User: The target is a TusA family sulfurtransferase from a Pseudomonadota bacterium: MARTERAAQTLDMKGMNCPMPLIWARNMMEIMEPGESIEVLATDPGTIRDFKVYAKSAGHELVNWSETRGLITILLKKGAA

The starting antibody Fv, numbered sequentially along its heavy (H:) and light (L:) chains, is: VH: QVQLVQSGAEVKKPGSSVKVSCKASGGKIRNLLISWVRQAPGQGLEWMGWIFSVFGIANYAQKFQGRVIITADESSNTAYMELNSLKSEDTAVYYCAKTEKGFRISPTGVSDIIFGIWGQGTMVTVSS VL: DIVLTQTPLSLPVSLGDQASISCRSSQSLLDSNGNNYLHWYLQKPGQSPKLLIYKASNRYSGVPDRFSGSGSGTDFTLKISRVEAEDLGVYFCSQGLYTAPVTFGAGTKLELK

In silico complex, binder last:
């Protein structure tokens, strides 16, 4: 039977300055299971660097990211630890 | 699995307040998006508001602004809905419900809300 | 607010009948990803509502396959292929697509003739 856990959750942080997107992402990770992913939407250019550092230090996977016309989209996967 | 167990029925006088509890088990209340929904006798369902403690945000339906307060206590793993200035038309069964995963959240609110787990309901009767 | 209009409000059936319930939304519930944020709940007498169908056509865990949902945009249908006694009660459609209030239809009472 299909499970709703496969659906990505979305964290919409457009218009928020650093470090707010990261703070909210960390809180979202607290409620997720390992292997689950979130999509993070942001507009502050510093967000990509912040998420690269966070994923490495917390043991999460930055699956991919893009930046188009000021819109940053990050796919972040919760690690085992 | 998450379960939600609500406090017992209450009889109240007009002008008073009621505070209904919703205790979670199988999950931490801090991590749950909890809504309150009511149903007057023989009527449909009416959403009142929600709380999402991990983000420190709550939202109320406009009809209840100023009369409803939704809170959560992490130490007791319990959410609360307090409705003030009660009127006879507030006589209803009050439910708490947990939102399923897949929601969208921003500083301005939550969307894509789907209620998968419901409490058993609490009858509140307001009579003079 | 998004208004959901259900028809019929009362649906008398015999056990074994096929049943069909309609829900019309005042605004499109189709998002940019192709998801329709229209959900169906069943409330049996004396019980809390239970989720049946989410996002128009997905059966929730434990829901029998005699329940099916269809539709897109503003028009949605719940079908029960063969009504059983445990299916009797009030069916509500609901939406929670926007940050505006979650809204419900007025309900359709499925009852024995």
């Amino acid at each position: 039977m299909a499970r709703t856990e496969r659906a990505a959750q979305t964290l919409d942080m457009k218009g928020m300055n650093c470090p707010m997107p990261l703070i909210w992402a960390r809180n979202m990770m607290e409620i997720m299971e390992p292997g689950e992913s979130i999509e993070v939407l942001a507009t502050d250019p510093g967000t990509i660097r912040d998420f690269k550092v966070y994923a490495k230090s917390a043991g999460h996977e930055l699956v991919n990211w893009s930046e188009t016309r000021g819109l940053i989209t990050i796919l972040l996967k919760k690690g085992a630890a | 699995q998450v379960q939600l167990v609500q406090s017992g029925a209450e009889v109240k006088k007009p002008g008073s307040s009621v505070k209904v509890s919703c205790k979670a088990s199988g999950g931490k209340i801090r991590n749950l998006l909890i809504s309150w929904v009511r149903q007057a006798p023989g009527q449909g369902l009416e959403w009142m508001g929600w709380i999402f403690s991990v983000f420190g945000i709550a939202n109320y339906a406009q009809k209840f602004q100023g009369r409803v307060i939704i809170t959560a206590d992490e130490s007791s793993n319990t959410a609360y809905m307090e409705l003030n200035s009660l009127k006879s038309e507030d006589t209803a069964v009050y439910y708490c419900a947990k939102t399923e995963k897949g929601f969208r959240i921003s500083p301005t609110g939550v969307s894509d809300i789907i209620f998968g787990i419901w409490g058993q309901g609490t009858m509140v009767t307001v009579s003079s | 607010d998004i208004v959901l209009t259900q028809t019929p409000l009362s649906l008398p059936v015999s056990l074994g009948d096929q049943a069909s319930i309609s829900c019309r939304s005042s605004q499109s519930l189709l998002d940019s990803n192709g998801n329709n944020y229209l959900h169906w709940y069943l409330q049996k007498p004396g019980q809390s509502p239970k989720l049946l169908i989410y996002k128009a056509s997905n059966r929730y865990s434990g829901v029998p396959d005699r329940f099916s949902g269809s539709g897109s945009g503003t028009d949605f249908t719940l079908k029960i292929s063969r009504v059983e006694a445990e299916d009797l009660g009030v069916y509500f459609c609901s939406q929670g697509l926007y940050t505006a209030p979650v809204t419900f239809g007025a309900g359709t009472k499925l009852e024995l003739k």

Advisor: Every structure and outcome here reflects a computational prediction, not a lab measurement.

User: H:N31 touches target I31, H:R104 touches target T10, and L:Y54 has no stable contact. Should I expect H:N31D, H:R104D and L:Y54W to boost binding?

Advisor: No, expect a decline. Both aspartates keep those partners, and H:D104 hydrogen-bonds to the T10 backbone. However, the pose shifts, and H:F103 loses its Q9 packing and T10 backbone bond, which may explain the drop.

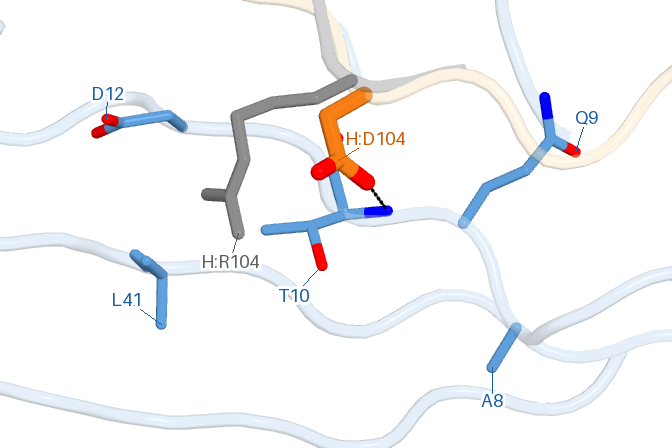
H:R104D near target T10 and D12, with the old side chain gray, the new one orange and target residues blue. Each close-up shows one of several predicted models, with close polar atoms joined by dashes; a bond that most other predictions lack is treated as absent in the text.

User: H:L33, in CDR-H1, has no lasting target contact. Is the H:L33V variant a stronger or weaker binder than the parent sequence?

Advisor: Weaker, by prediction. Valine also finds no partner, while H:V54 loses target N27. The leucine may support the neighboring loop.

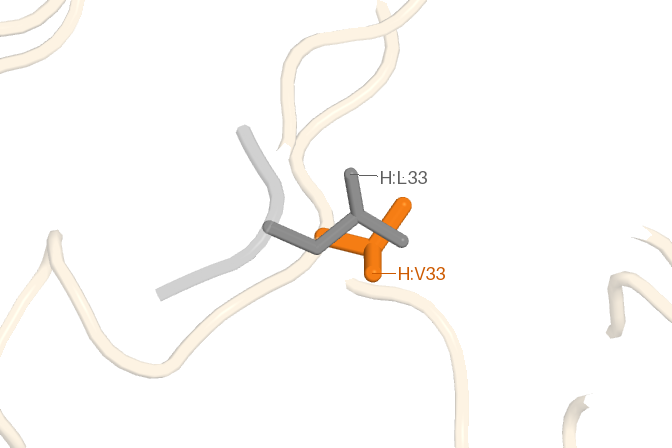
H:L33V, with no target residue close enough to show.

User: H:F55, in CDR-H2, rests against the target's helical W24, N27 and M28. Does H:F55P weaken or strengthen binding?

Advisor: It sharply weakens predicted binding. Proline reaches only W24, probably because it is too small to cover this patch, and it may also distort the loop.

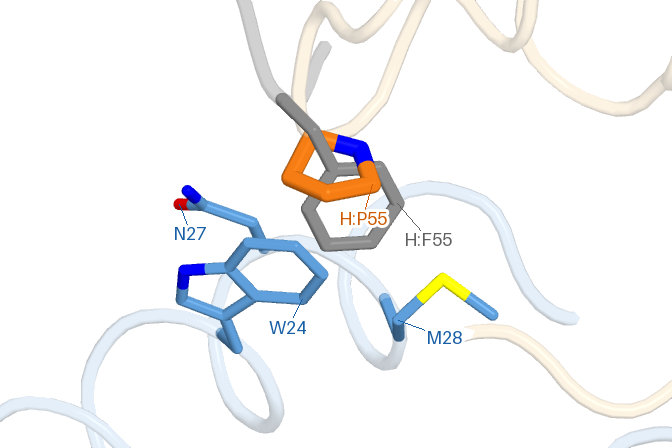
H:F55P beside target W24, N27 and M28.

User: Does H:N31M, at the contact with target I31, make this a weaker binder?

Advisor: Yes, it is predicted to be weaker. Methionine still touches I31, so the contacts don't explain the decline.

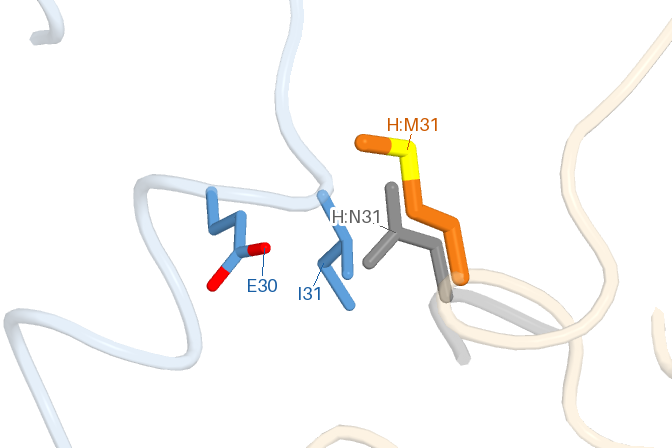
H:N31M beside target E30 and I31.

User: H:R30 forms a salt bridge with target E30, H:G102 grazes A8 and Q9, and L:Y60 has no stable partner. Should I expect H:R30H, H:G102D and L:Y60H to boost binding?

Advisor: No, expect a decline. The salt bridge disappears, H:D102 only brushes A8, and L:H60 remains unengaged. Losing the charge pair may outweigh a new backbone hydrogen bond from H:K101 to target Q9.

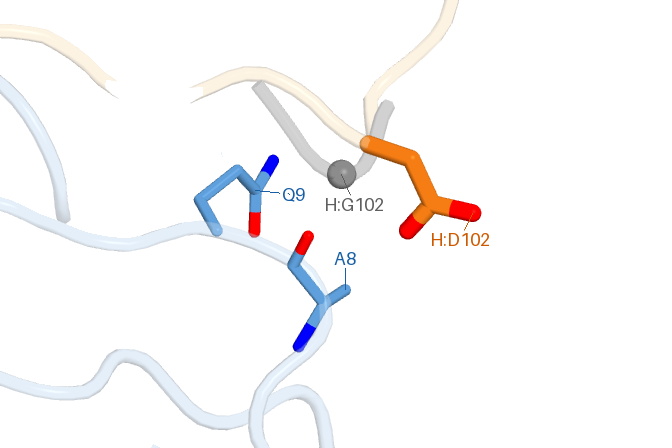
H:G102D near target A8 and Q9.

User: H:N31G and H:R104F alter the residues touching target I31 and T10, and L:Y60F alters a noncontacting one. Is this variant stronger or weaker than the parent sequence?

Advisor: Weaker, as modelled. H:F104 keeps T10, L:F60 stays unengaged and H:F52 gains M28, but H:G31 hardly reaches I31. Removing that side chain may cost useful packing.

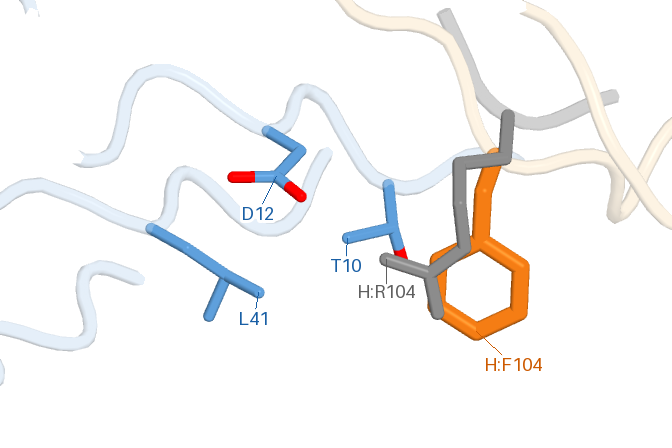
H:R104F near target T10, D12 and L41.

User: Framework residue L:Y54 has no consistent target contact. Does L:Y54F weaken or strengthen binding?

Advisor: Neither; predicted binding is about steady. Phenylalanine makes no lasting contact either, so the hydroxyl seems dispensable. The starting design remains the parent sequence.

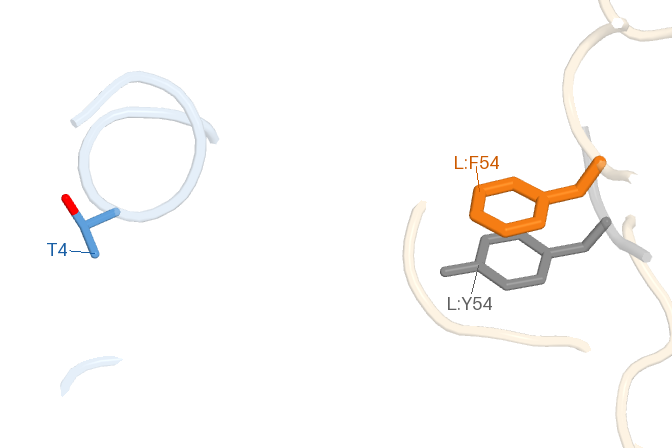
L:Y54F near target T4.

User: H:N31 touches target I31, and H:V54 touches N27 and I31. In CDR-H3, H:I105 lies against L11 and W24 while pairing backbones with T10 and D12. Do H:N31K, H:V54I and H:I105L make a weaker binder?

Advisor: No, a stronger one is predicted, and it becomes the parent sequence. H:K31 adds E30, H:I54 trades I31 for E30, and H:L105 adds M28 while keeping the earlier contacts. Fuller packing against the helix may help, though no substitution can take sole credit.

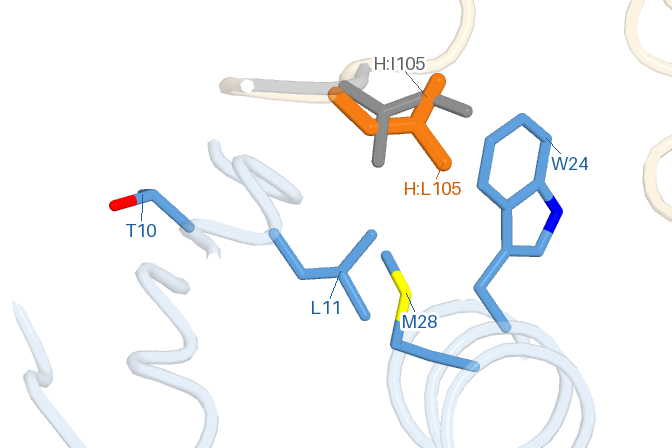
H:I105L among target T10, L11, W24 and M28.

User: H:I54 now touches target N27 and E30, H:F55 covers W24, N27 and M28, and H:G102 pairs backbones with A8. Should I expect H:I54V, H:F55P and H:G102D to boost binding?

Advisor: No, expect a steep decline. H:V54 touches N27, M28 and I31, H:F52 gains M28, and H:K31 forms a salt bridge with E33. Yet proline again holds only W24, and aspartate loses the A8 bond; those losses probably dominate.

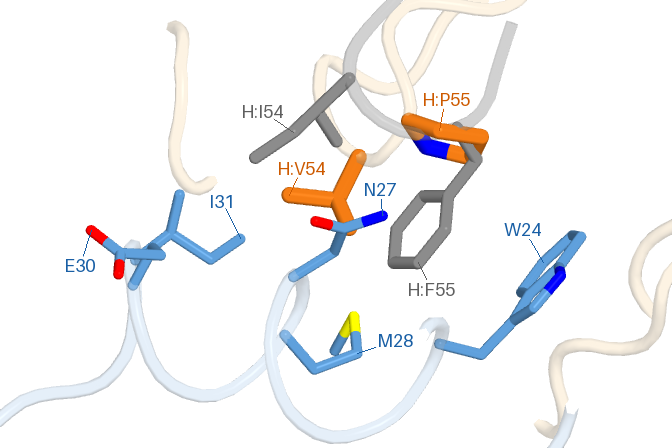
H:I54V and H:F55P near target W24, N27, M28, E30 and I31.

User: H:I57 touches target W24, H:G102 bonds to A8, and H:S106 touches D12. Is the variant with H:I57L, H:G102A and H:S106T stronger or weaker than the parent sequence?

Advisor: Weaker, in the prediction. The W24 and D12 contacts persist, and H:I54 and H:K101 gain I31, but H:A102 loses A8 and H:L105 loses M28. Glycine's flexibility may help CDR-H3 settle against the target.

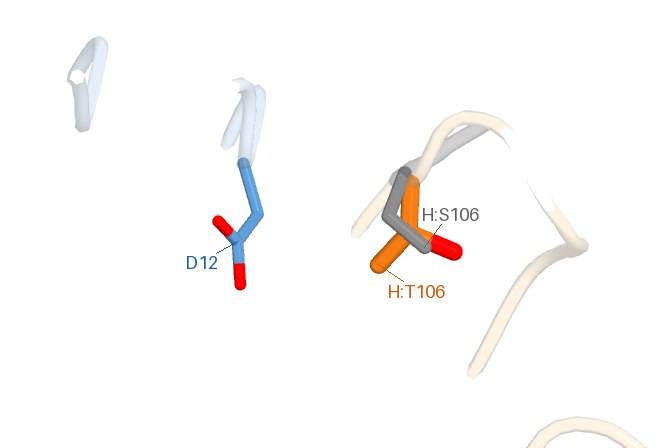
H:S106T beside target D12.

User: H:F55 covers the helix patch, H:I57 touches target W24, and H:F103 lies against Q9 and M28 while pairing backbones with T10. Do H:F55Q, H:I57V and H:F103L weaken or strengthen binding?

Advisor: They weaken computed binding. H:Q55 and H:V57 retain W24, with glutamine hydrogen-bonding to its backbone and to N27. But H:L103 keeps only the T10 bond, and H:Q55 and H:L105 lose M28. The polar bonds apparently cannot replace the lost packing.

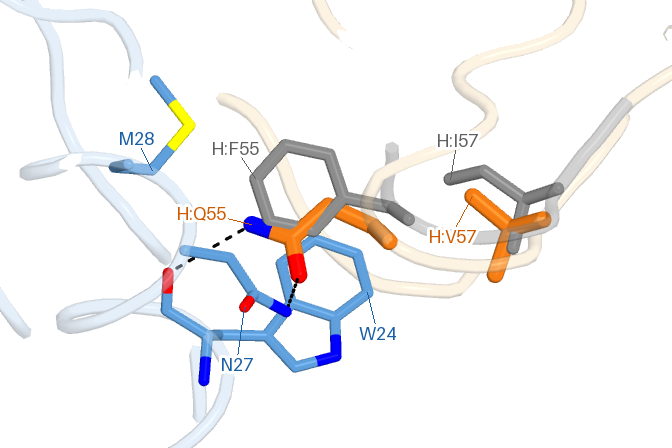
H:F55Q and H:I57V near target W24, N27 and M28.

User: H:K31 touches target E30 and I31, H:F52 touches I31, and H:F103 engages Q9, T10 and M28. Do H:K31L, H:F52I and H:F103Q make a weaker binder?

Advisor: Yes, far weaker by prediction. H:L31 keeps only I31, H:I52 loses stable contact, and H:Q103 retains just the T10 backbone bond. Removing both rings probably leaves hydrophobic surface poorly covered.

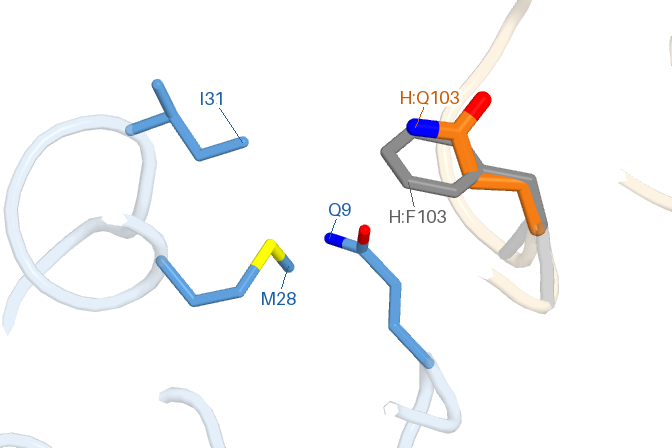
H:F103Q near target Q9, M28 and I31.

User: H:K31 meets target E30 and I31, H:F55 spans W24, N27 and M28, and H:I57 meets W24. Should I expect H:K31R, H:F55I and H:I57W to boost binding?

Advisor: No, expect a large decline. H:R31 keeps only I31, while H:I55 and H:W57 touch only W24. H:I54 trades N27 for I31, and H:F52 gains M28. A ring at H:57 seemingly cannot make up for losing the one at H:55.

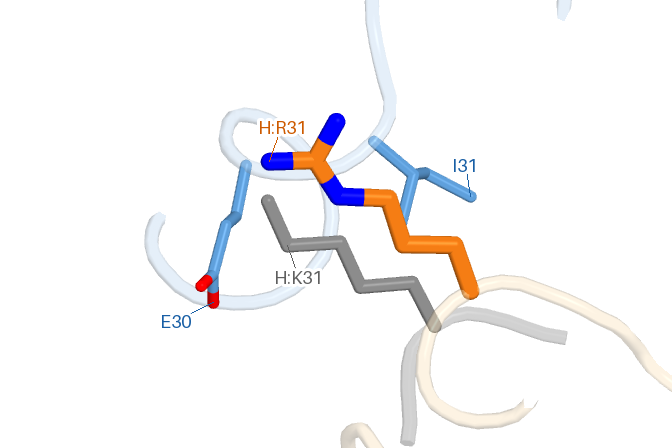
H:K31R beside target E30 and I31.

User: H:I57M alone changes a residue resting on target W24. Is this variant stronger or weaker than the parent sequence?

Advisor: Stronger, as predicted by the model, so H:I57M carries forward. Methionine keeps W24, and H:I54 gains I31. A flexible, unbranched, sulfur-containing chain may fit the tryptophan ring better.

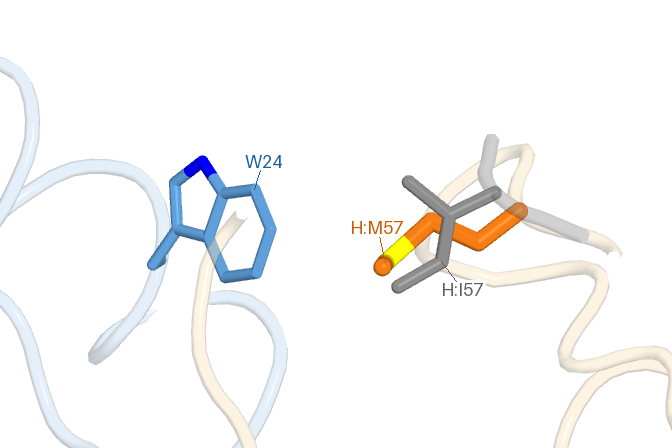
H:I57M beside target W24.

User: H:I54 touches target N27, E30 and I31, H:F55 covers its helix patch, and H:P107 nestles against M13, M16 and W24. Do H:I54V, H:F55W and H:P107S weaken or strengthen binding?

Advisor: They greatly weaken predicted binding. Tryptophan keeps the patch, but H:V54 holds only I31, H:S107 holds only W24, and H:F103 loses M28. Polar serine probably suits the methionines poorly, though tryptophan's bulk may also contribute.

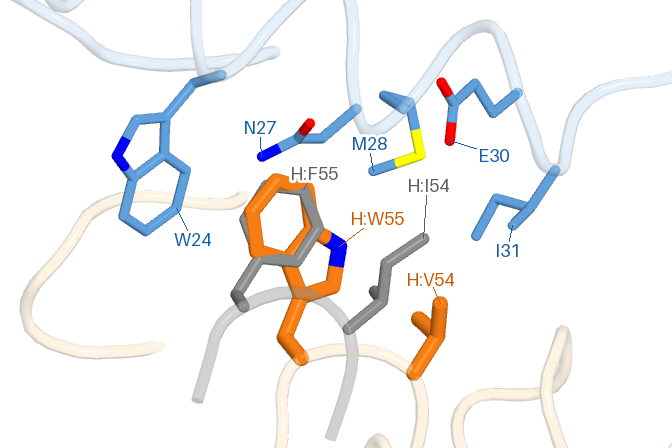
H:F55W and H:I54V near target W24, N27, M28, E30 and I31.

User: H:F55 touches target W24, N27 and M28, H:A58 has no stable partner, and H:F103 engages Q9, T10 and M28. Do H:F55Y, H:A58T and H:F103Y make a weaker binder?

Advisor: No, a stronger one is predicted, and all three join the parent sequence. H:Y55 keeps its packing and adds hydrogen bonds to the W24 and M28 backbones. H:Y103 retains Q9 and T10 but loses M28, and H:T58 stays unengaged. H:K31 picks up E30 packing, while H:K101 loses E36 packing. A ring that also hydrogen-bonds at H:55 is a plausible cause, though it isn't tested alone.

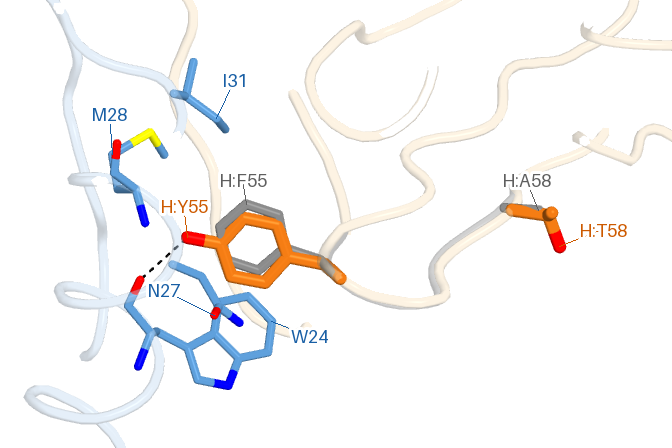
H:F55Y and H:A58T with target W24, N27, M28 and I31.

User: H:R104 touches target T10 and forms a salt bridge with D12, but sits near the similarly charged K14. Should I expect H:R104Y to boost binding?

Advisor: No, expect essentially no change, so arginine stays. Tyrosine lies against T10, D12 and L41 and hydrogen-bonds to D12. Added packing and reduced repulsion may offset the lost salt bridge.

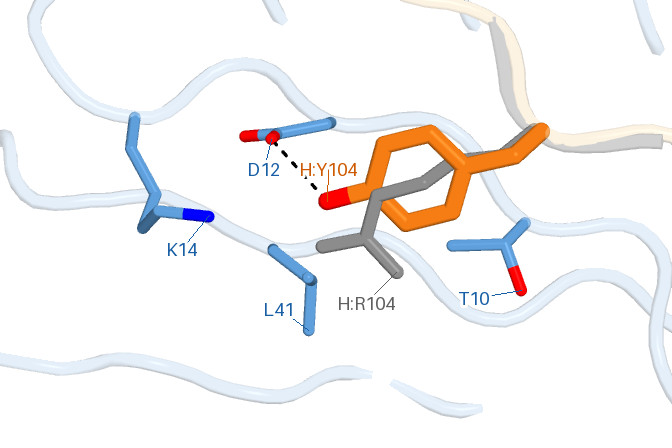
H:R104Y near target T10, D12, K14 and L41.

User: Which design comes out best overall?

Advisor: The one carrying H:N31K, H:V54I, H:F55Y, H:I57M, H:A58T, H:F103Y and H:I105L. Its interface is confidently modelled, and it is predicted to bind far better than the start: VH: QVQLVQSGAEVKKPGSSVKVSCKASGGKIRKLLISWVRQAPGQGLEWMGWIFSIYGMTNYAQKFQGRVIITADESSNTAYMELNSLKSEDTAVYYCAKTEKGYRLSPTGVSDIIFGIWGQGTMVTVSS VL: DIVLTQTPLSLPVSLGDQASISCRSSQSLLDSNGNNYLHWYLQKPGQSPKLLIYKASNRYSGVPDRFSGSGSGTDFTLKISRVEAEDLGVYFCSQGLYTAPVTFGAGTKLELK

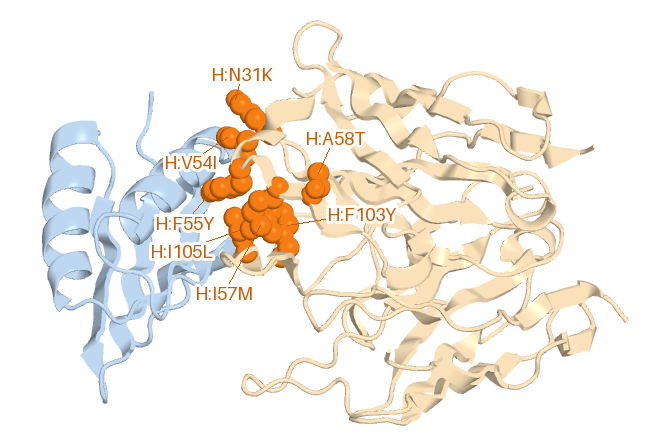
The final complex, with the target pale blue, the binder pale orange and side chains that differ from the start as orange spheres.

User: What does this target want from a binder?

Advisor: The predictions favor a heavy chain that grips both a strand and a helix. CDR-H3 pairs backbones with target A8, T10 and D12, and appears best served by glycine at H:102, an aromatic at H:103, leucine at H:105 and proline at H:107 against M13 and M16. H:104 accepts arginine or tyrosine.

On the helix, they favor phenylalanine or tyrosine at H:55 over W24, N27 and M28, flanked by hydrophobic H:F52, H:I54 and H:M57. Positive H:R30, H:K31 and H:K101 complement target E30 and E36.

They argue against proline at H:55, methionine at H:31 and shortening H:L33. Removing interface rings, replacing H:G102 or H:P107, and breaking the E30 salt bridge also look unfavorable, although these lessons, like most of the preferences above, rest on combined substitutions and are less certain.